The target is an EthD domain-containing protein from an Actinomycetes bacterium, or possibly one domain of that protein: MTVKVHIWLRRKEGISPEDFREYWVNTHAPISRDGYEHLKGYDIHLVTKVPRDAEAPYDGLAVLTWEDRDGFGADMQSEVAKQGTDDLANFTSASGLLFVEEIPVK

The starting binder is a nanobody of 116 residues, numbered sequentially along the chain rather than by an antibody scheme: QVQLVESGGGLVQPRGSLRLSCAASGFTDNILGMSWYRQAPGKEREMVSTITTYLDTTNYSDSVKGRFTISRDNAKNTVYLHMNSLKPEDTAVYYCNALALGENPWGQGTQVTVSS

Folding the sequences together gives this model.
Amino acid sequence: MTVKVHIWLRRKEGISPEDFREYWVNTHAPISRDGYEHLKGYDIHLVTKVPRDAEAPYDGLAVLTWEDRDGFGADMQSEVAKQGTDDLANFTSASGLLFVEEIPVK
Amino acid sequence: QVQLVESGGGLVQPRGSLRLSCAASGFTDNILGMSWYRQAPGKEREMVSTITTYLDTTNYSDSVKGRFTISRDNAKNTVYLHMNSLKPEDTAVYYCNALALGENPWGQGTQVTVSS
Repeated sequence: MTVKVHIWLRRKEGISPEDFREYWVNTHAPISRDGYEHLKGYDIHLVTKVPRDAEAPYDGLAVLTWEDRDGFGADMQSEVAKQGTDDLANFTSASGLLFVEEIPVK
Repeated sequence: QVQLVESGGGLVQPRGSLRLSCAASGFTDNILGMSWYRQAPGKEREMVSTITTYLDTTNYSDSVKGRFTISRDNAKNTVYLHMNSLKPEDTAVYYCNALALGENPWGQGTQVTVSS
């Protein structure tokens, strides 16, 4: 069974949206991308516009995918997992985690 | 933030059993996994067992495989370590640790003593 995780991120106070993007893509994401042995997918979804200039609930969404439970478990029990979760404090003010089911309808 | 409180330690005879508990409180929604570590006098802290949230994937150090079982009660935000076939070498302070988004908190520990 595929394991898919959404992690929503709010930008750390005092860094620009550009710096948030650059840190995530160039510093944070490589920790997981290169370190997790079983990670099969990692997508970043940055919020670029909110209608009527409303406050967005988050600034970006990480979508991570494993092919099965064993690979997810092995990666979450690794030192890479500790490194990645600790690094969030360097560029986020808040984050949250959701396990999700992906249902393609088109 | 996340706070962890261990309980269930004590004095036990060799080949006896104990169950340790680690209750998580505070902002527990971001916990990815929970672990037990132990530290014997004069030794470095070492991993004993881990469990992931949601899927309950477990791992054990070689020294405890087949004797210890980790489990989780999601409704209570509590992780258990069921220790069987205890040996004097298992004597240590047992610590709970959480892997959480943005922090890795520790509990204060609970003493397990296996009489020789």

The site combines helical residues of the target, including Arg69, Phe72, Met76, Gln77, Lys82, Thr85 and Leu88, with strand residues such as Ile7, Ser95, Leu97 and Phe99. The nanobody's CDR2 lies along the stretch from Arg69 to Gln77 and reaches Phe99, while CDR1 meets Met76 and the strand around Leu97. CDR3 covers the region from Ala81 to Leu88 and the neighboring strands. The structures described here are computed models, so every effect on binding is a prediction and not a measurement.

The first variant has tyrosine in place of Ala100 in the binder's CDR3, and it comes out far behind the starting design in the prediction. Alanine only grazes the target's Thr85, and with tyrosine the binder has no reliably modeled position on the target. So slight a contact does not explain the result, although a large ring might disturb the shape of the loop.

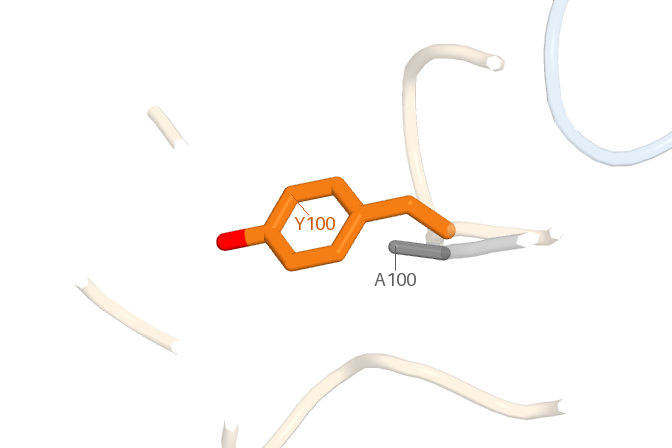
Tyrosine in place of Ala100, with the old side chain gray and the new one orange; target residues, blue in these close-ups, are too distant to appear here. The close-ups each come from a single predicted structure, whose polar contacts are dashed; some don't hold up in repeat predictions, and the text doesn't count them.

With tyrosine in place of Leu55 in CDR2 and aspartate in place of Gly102 in CDR3, the nanobody is expected to be a much weaker binder. Leu55 rests against the target's Arg69 and Phe72, and Gly102 forms a backbone-to-backbone hydrogen bond with its Thr85. The variant yields no dependable complex. Either the bulkier ring or the added charged side chain could be responsible, and the pair cannot be judged separately.

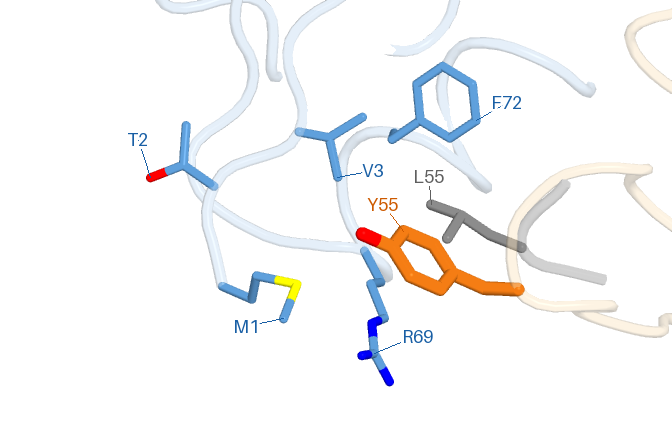
Tyrosine in place of Leu55, near the target's Met1, Val3, Arg69 and Phe72.

Glutamine in place of Leu99 falls far behind in the prediction. This CDR3 leucine lies against Ala81, Lys82 and Thr85 on the target, and without it the binding arrangement becomes uncertain. Even lysine and threonine offer nonpolar carbon surface, which leucine's shape and hydrophobic tip probably suit better than an amide does.

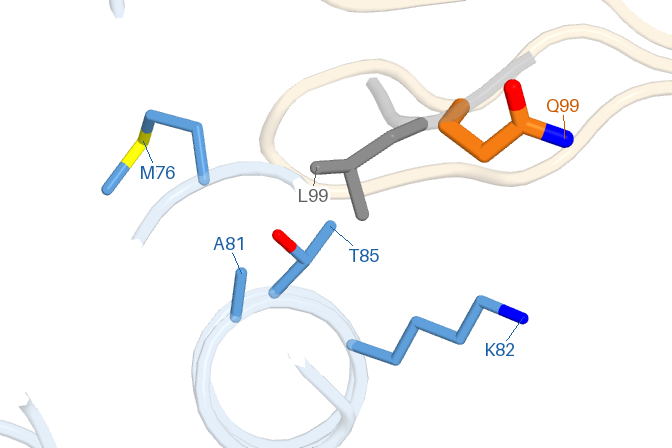
Glutamine in place of Leu99, beside the target's Met76, Ala81, Lys82 and Thr85.

Another variant combines tryptophan in place of Leu32 with isoleucine in place of Thr50, and a much weaker binder is expected. Leu32, in CDR1, nestles against the target's Met76 and Leu97, while Thr50, in CDR2, hydrogen-bonds to its Gln77. No trustworthy docking emerges for the pair. Tryptophan may crowd the leucine's space, and isoleucine has no hydroxyl to keep the hydrogen bond, but their shares in the loss are unknown.

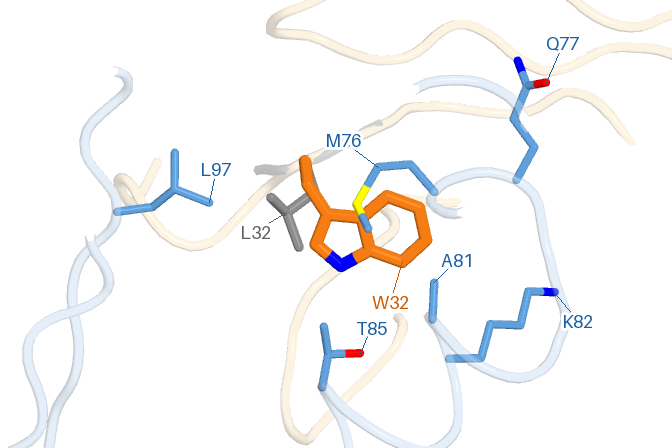
Tryptophan in place of Leu32, laid onto the earlier design's pose near the target's Met76, Gln77 and Leu97.

Leucine in place of Asn59, together with methionine in place of Leu101, comes out far behind in the prediction. Asn59 of CDR2 only brushes the target's Gln77, whereas Leu101 of CDR3 sits among its Ile7, Leu88, Ser95, Gly96 and Leu97. The model cannot place this variant with confidence. Disturbing such a well-surrounded leucine is the likelier cause, though the replacement at 59 may contribute.

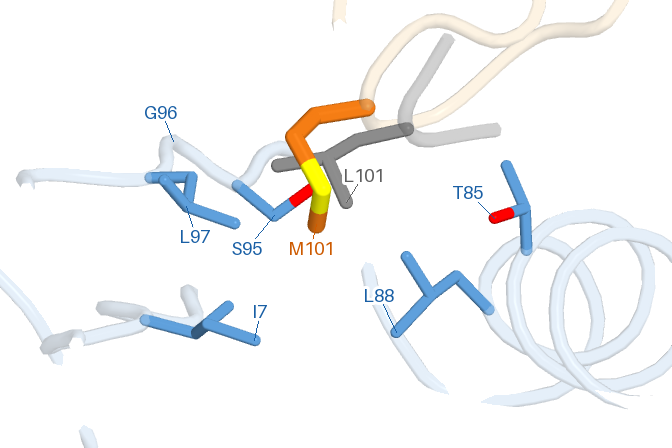
Methionine in place of Leu101, among the target's Ile7, Leu88, Ser95, Gly96 and Leu97.

Phenylalanine in place of Tyr54 in CDR2 comes out about level in the prediction. Both rings lie against the target's Phe99, which suggests that the tyrosine hydroxyl adds little. Elsewhere the binder's Leu99 gains contact with Met76 and its Asn104 a hydrogen bond to Thr85, without a clear net benefit. The starting sequence remains the best design so far.

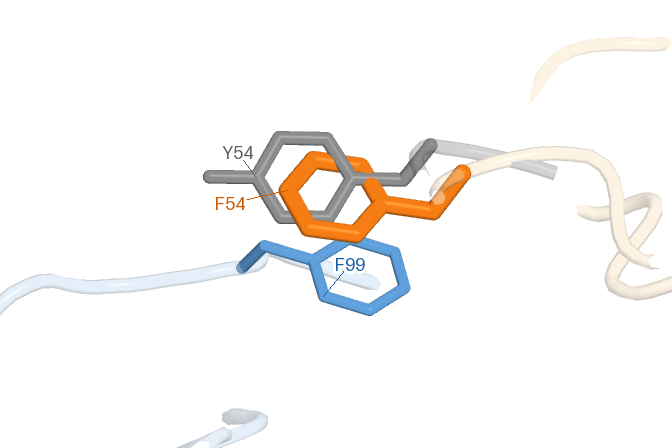
Phenylalanine in place of Tyr54, next to the target's Phe99.

With tryptophan in place of Tyr54 and proline in place of Leu55, the variant is expected to be a stronger binder. Tryptophan keeps the aromatic contact with the target's Phe99. Proline retains leucine's partners, Arg69 and Phe72, and also meets Met1 and Val3. The rest of CDR2 adjusts: Thr52 now lies against Phe72 and Met76, and Asp56 gains a backbone hydrogen bond to Arg69, while Thr50 and Thr57 lose their hydrogen bonds to Gln77.

Proline's compact, rigid ring may seat the loop more closely on this largely nonpolar patch, and tryptophan offers a broader aromatic face, but neither can be credited alone. Both are carried forward in what is now the best design so far.

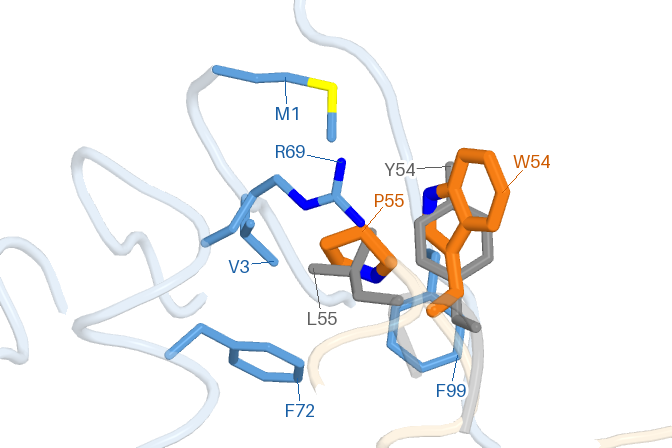
Tryptophan in place of Tyr54 and proline in place of Leu55, with the target's Met1, Val3, Arg69, Phe72 and Phe99.

Valine in place of Thr52 and glutamine in place of Pro55 together put the design behind in the prediction. Valine keeps the target's Phe72 and Met76 as neighbors and adds Gly73 and Gln77, but glutamine holds only Phe72, giving up Met1, Val3 and Arg69. The hydrogen bonds from the binder's Asp56 and Asn104 also disappear, as does the contact of its Asn59 with Gln77. A flexible, polar side chain plausibly suits position 55 less well than proline, although valine is not cleared of blame. Neither is kept.

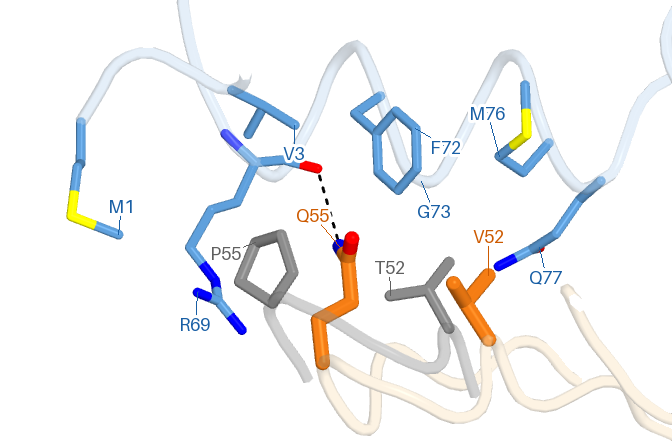
Valine in place of Thr52 and glutamine in place of Pro55, near the target's Met1, Val3, Arg69, Phe72, Met76 and Gln77.

A much weaker binder is expected from valine in place of Leu101. The leucine fills the space bounded by the target's Ile7, Leu88 and Ser95 through Leu97, and the valine variant has no convincing bound position. Valine is shorter and branches nearer the backbone, so it probably cannot fill the same space. Taken with the earlier methionine variant, this suggests that being hydrophobic is not enough here.

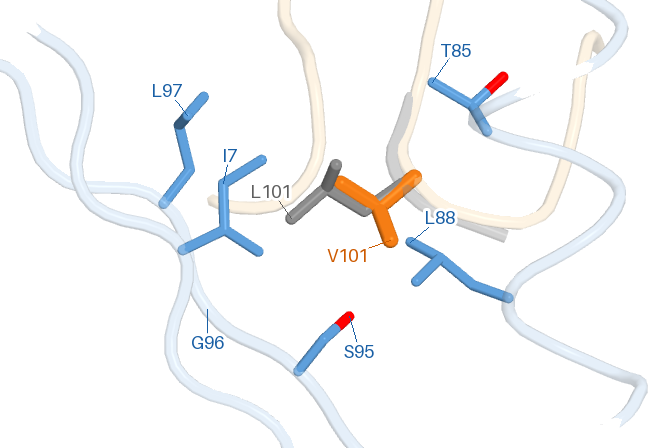
Valine in place of Leu101, laid onto the earlier design's pose among the target's Ile7, Leu88 and Leu97.

Tyrosine in place of Leu99 comes out far behind in the prediction. In the best design so far, this leucine touches the target's Met76 as well as Ala81, Lys82 and Thr85. Tyrosine leaves the complex ill-defined, perhaps because its long, flat ring does not fit against this helical surface.

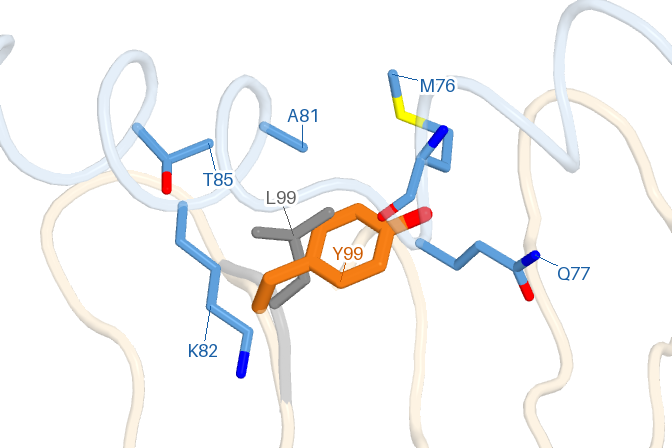
Tyrosine in place of Leu99, laid onto the earlier design's pose beside the target's Met76, Ala81, Lys82 and Thr85.

Isoleucine in place of Leu99 is expected to give a far weaker binder. Again no reliable complex forms in the model, although isoleucine matches leucine in size and nonpolar character and differs only in where it branches. With glutamine and tyrosine also faring badly, the surface around the target's Ala81, Lys82 and Thr85 appears to select for leucine's particular shape.

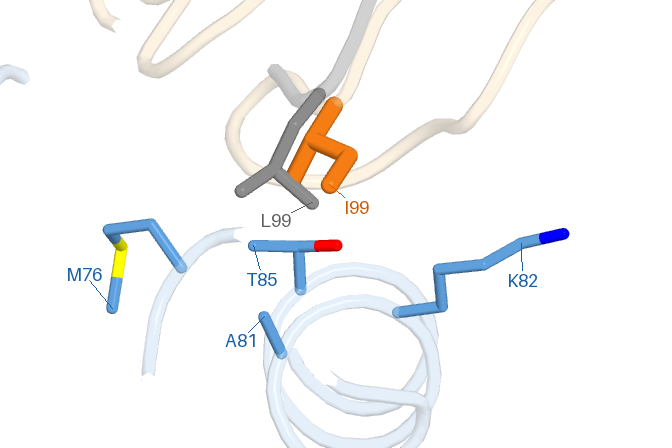
Isoleucine in place of Leu99, beside the target's Met76, Ala81, Lys82 and Thr85.

Tyrosine in place of Gly102 drops far behind in the prediction. Glycine's backbone hydrogen bond to the target's Thr85 gives way to a model with no settled binding position. Glycine permits close approach and backbone angles that other residues disfavor, and either property could matter here. The earlier result with aspartate is consistent with this reading.

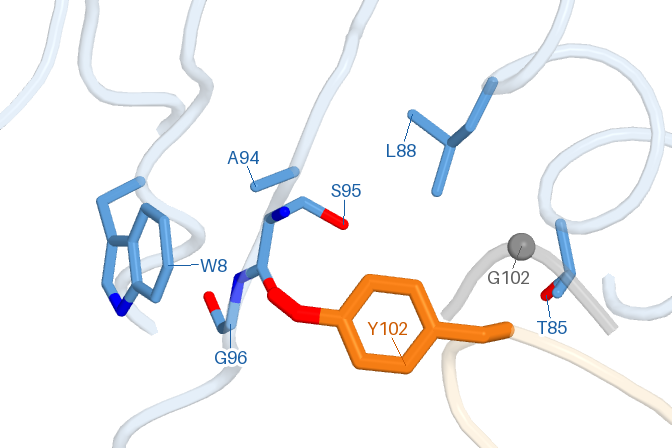
Tyrosine in place of Gly102, near the target's Trp8, Thr85, Leu88 and Ser95.

When asparagine in place of Thr57 accompanies tyrosine in place of Gly102, the expected result is a much weaker binder. Thr57, in CDR2, now hydrogen-bonds to the backbone of the target's Arg69 and touches Gly73, but the variant cannot be placed securely enough to compare contacts. Since tyrosine at 102 does this unaided, little can be learned about the asparagine.

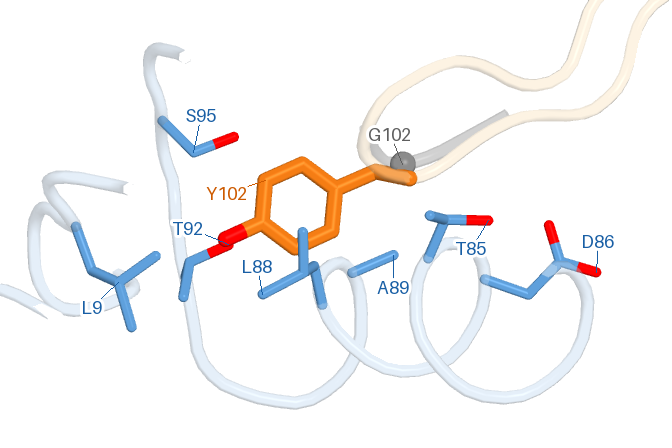
Tyrosine in place of Gly102, laid onto the earlier design's pose near the target's Thr85, Asp86, Leu88 and Ala89.

Glutamate in place of Asp29 leaves predicted binding essentially unchanged. At this CDR1 position both acids only skim the target's Leu97, so an extra methylene with the same charge seems to have little to act on. Aspartate stays.

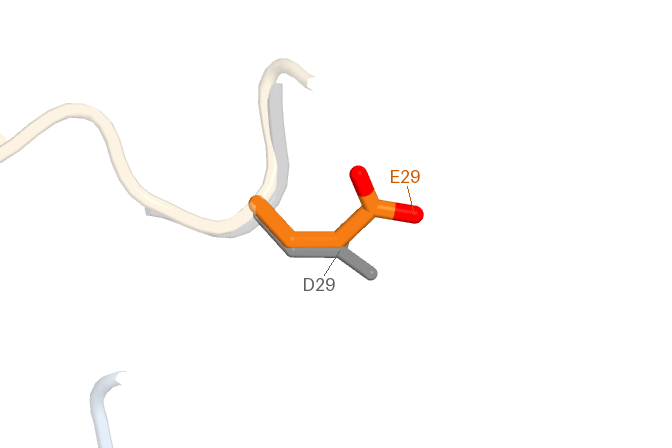
Glutamate in place of Asp29, with no target residue near enough to be drawn.

With valine in place of Thr57, the design comes out ahead in the prediction. Valine has nearly the shape of threonine, with a methyl group where the hydroxyl was. It gives up the hydrogen bond to the target's Arg69 backbone and instead lies against both Arg69 and Gly73, while the binder's Thr50 regains its hydrogen bond to Gln77. Nonpolar contact, perhaps helped by that restored bond, appears to outweigh the loss. Valine joins Trp54 and Pro55 in the best design so far.

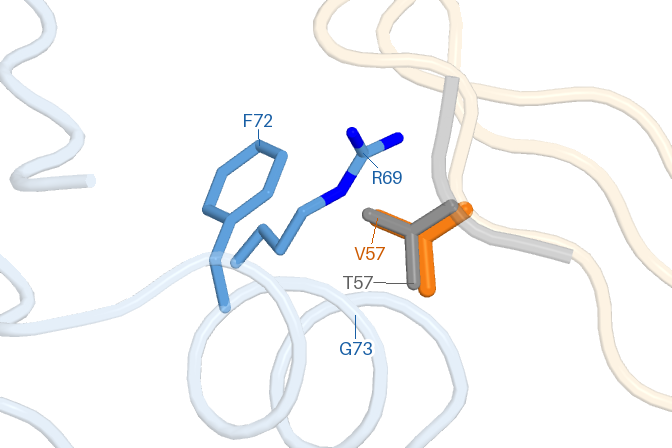
Valine in place of Thr57, with the target's Arg69, Phe72 and Gly73.

Glutamine in place of Gly33 in CDR1 is expected to make a stronger binder. Glycine has no lasting contact with the target, whereas glutamine reaches Met76, resting against it and hydrogen-bonding to its backbone. The binder loses the hydrogen bonds from Tyr37 to Lys82 and from Asn59 to Gln77, along with the contact between Leu99 and Met76. Filling unused space with a side chain that also satisfies a backbone group seems to more than repay those losses, and the glutamine is kept.

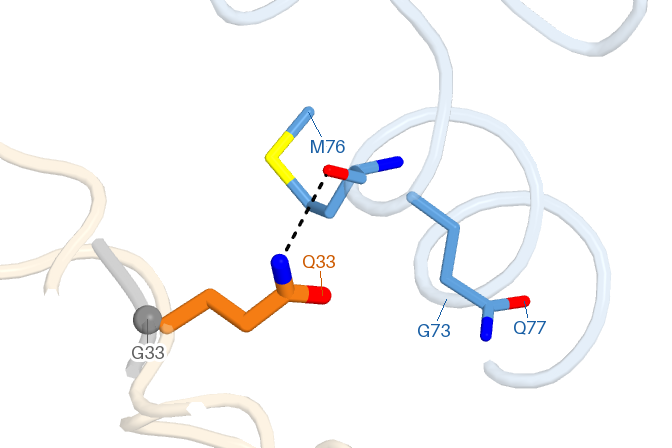
Glutamine in place of Gly33, near the target's Gly73, Met76 and Gln77.

The best design overall carries Gln33, Trp54, Pro55 and Val57. It comes out far ahead of the starting design in the prediction, with a confidently modeled interface.

Its sequence is: QVQLVESGGGLVQPRGSLRLSCAASGFTDNILQMSWYRQAPGKEREMVSTITTWPDVTNYSDSVKGRFTISRDNAKNTVYLHMNSLKPEDTAVYYCNALALGENPWGQGTQVTVSS

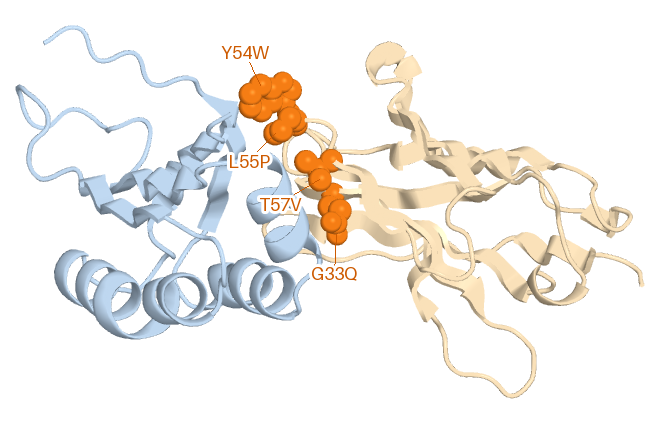
The whole final complex, with the target pale blue, the binder pale orange and the side chains that differ from the start shown as orange spheres.

Against this target, the predictions favor keeping the CDR3 core intact: Leu99 against the target's Ala81, Lys82 and Thr85, Leu101 among Ile7, Leu88 and Leu97, a small residue at 100, and glycine at 102 for the backbone bond to Thr85. They disfavor aromatic bulk at 99, 100 and 102, and even the conservative steps to isoleucine at 99 or valine at 101.

In CDR2 they favor an aromatic ring at 54 facing the target's Phe99 and a compact nonpolar residue at 55 against Met1, Val3, Arg69 and Phe72, best of all as the tryptophan and proline pair. Valine suits position 57, beside Arg69 and Gly73. Tyrosine and glutamine at 55 warrant caution, though each appears only alongside another replacement.

Around these nonpolar contacts, the favored design keeps polar side chains that have hydrogen-bonding partners: Thr50 with the target's Gln77, Asn30 with the backbone of Ser95 and Leu97, and Gln33 with the backbone of Met76, next to the hydrophobic contact that Leu32 makes with Met76 and Leu97.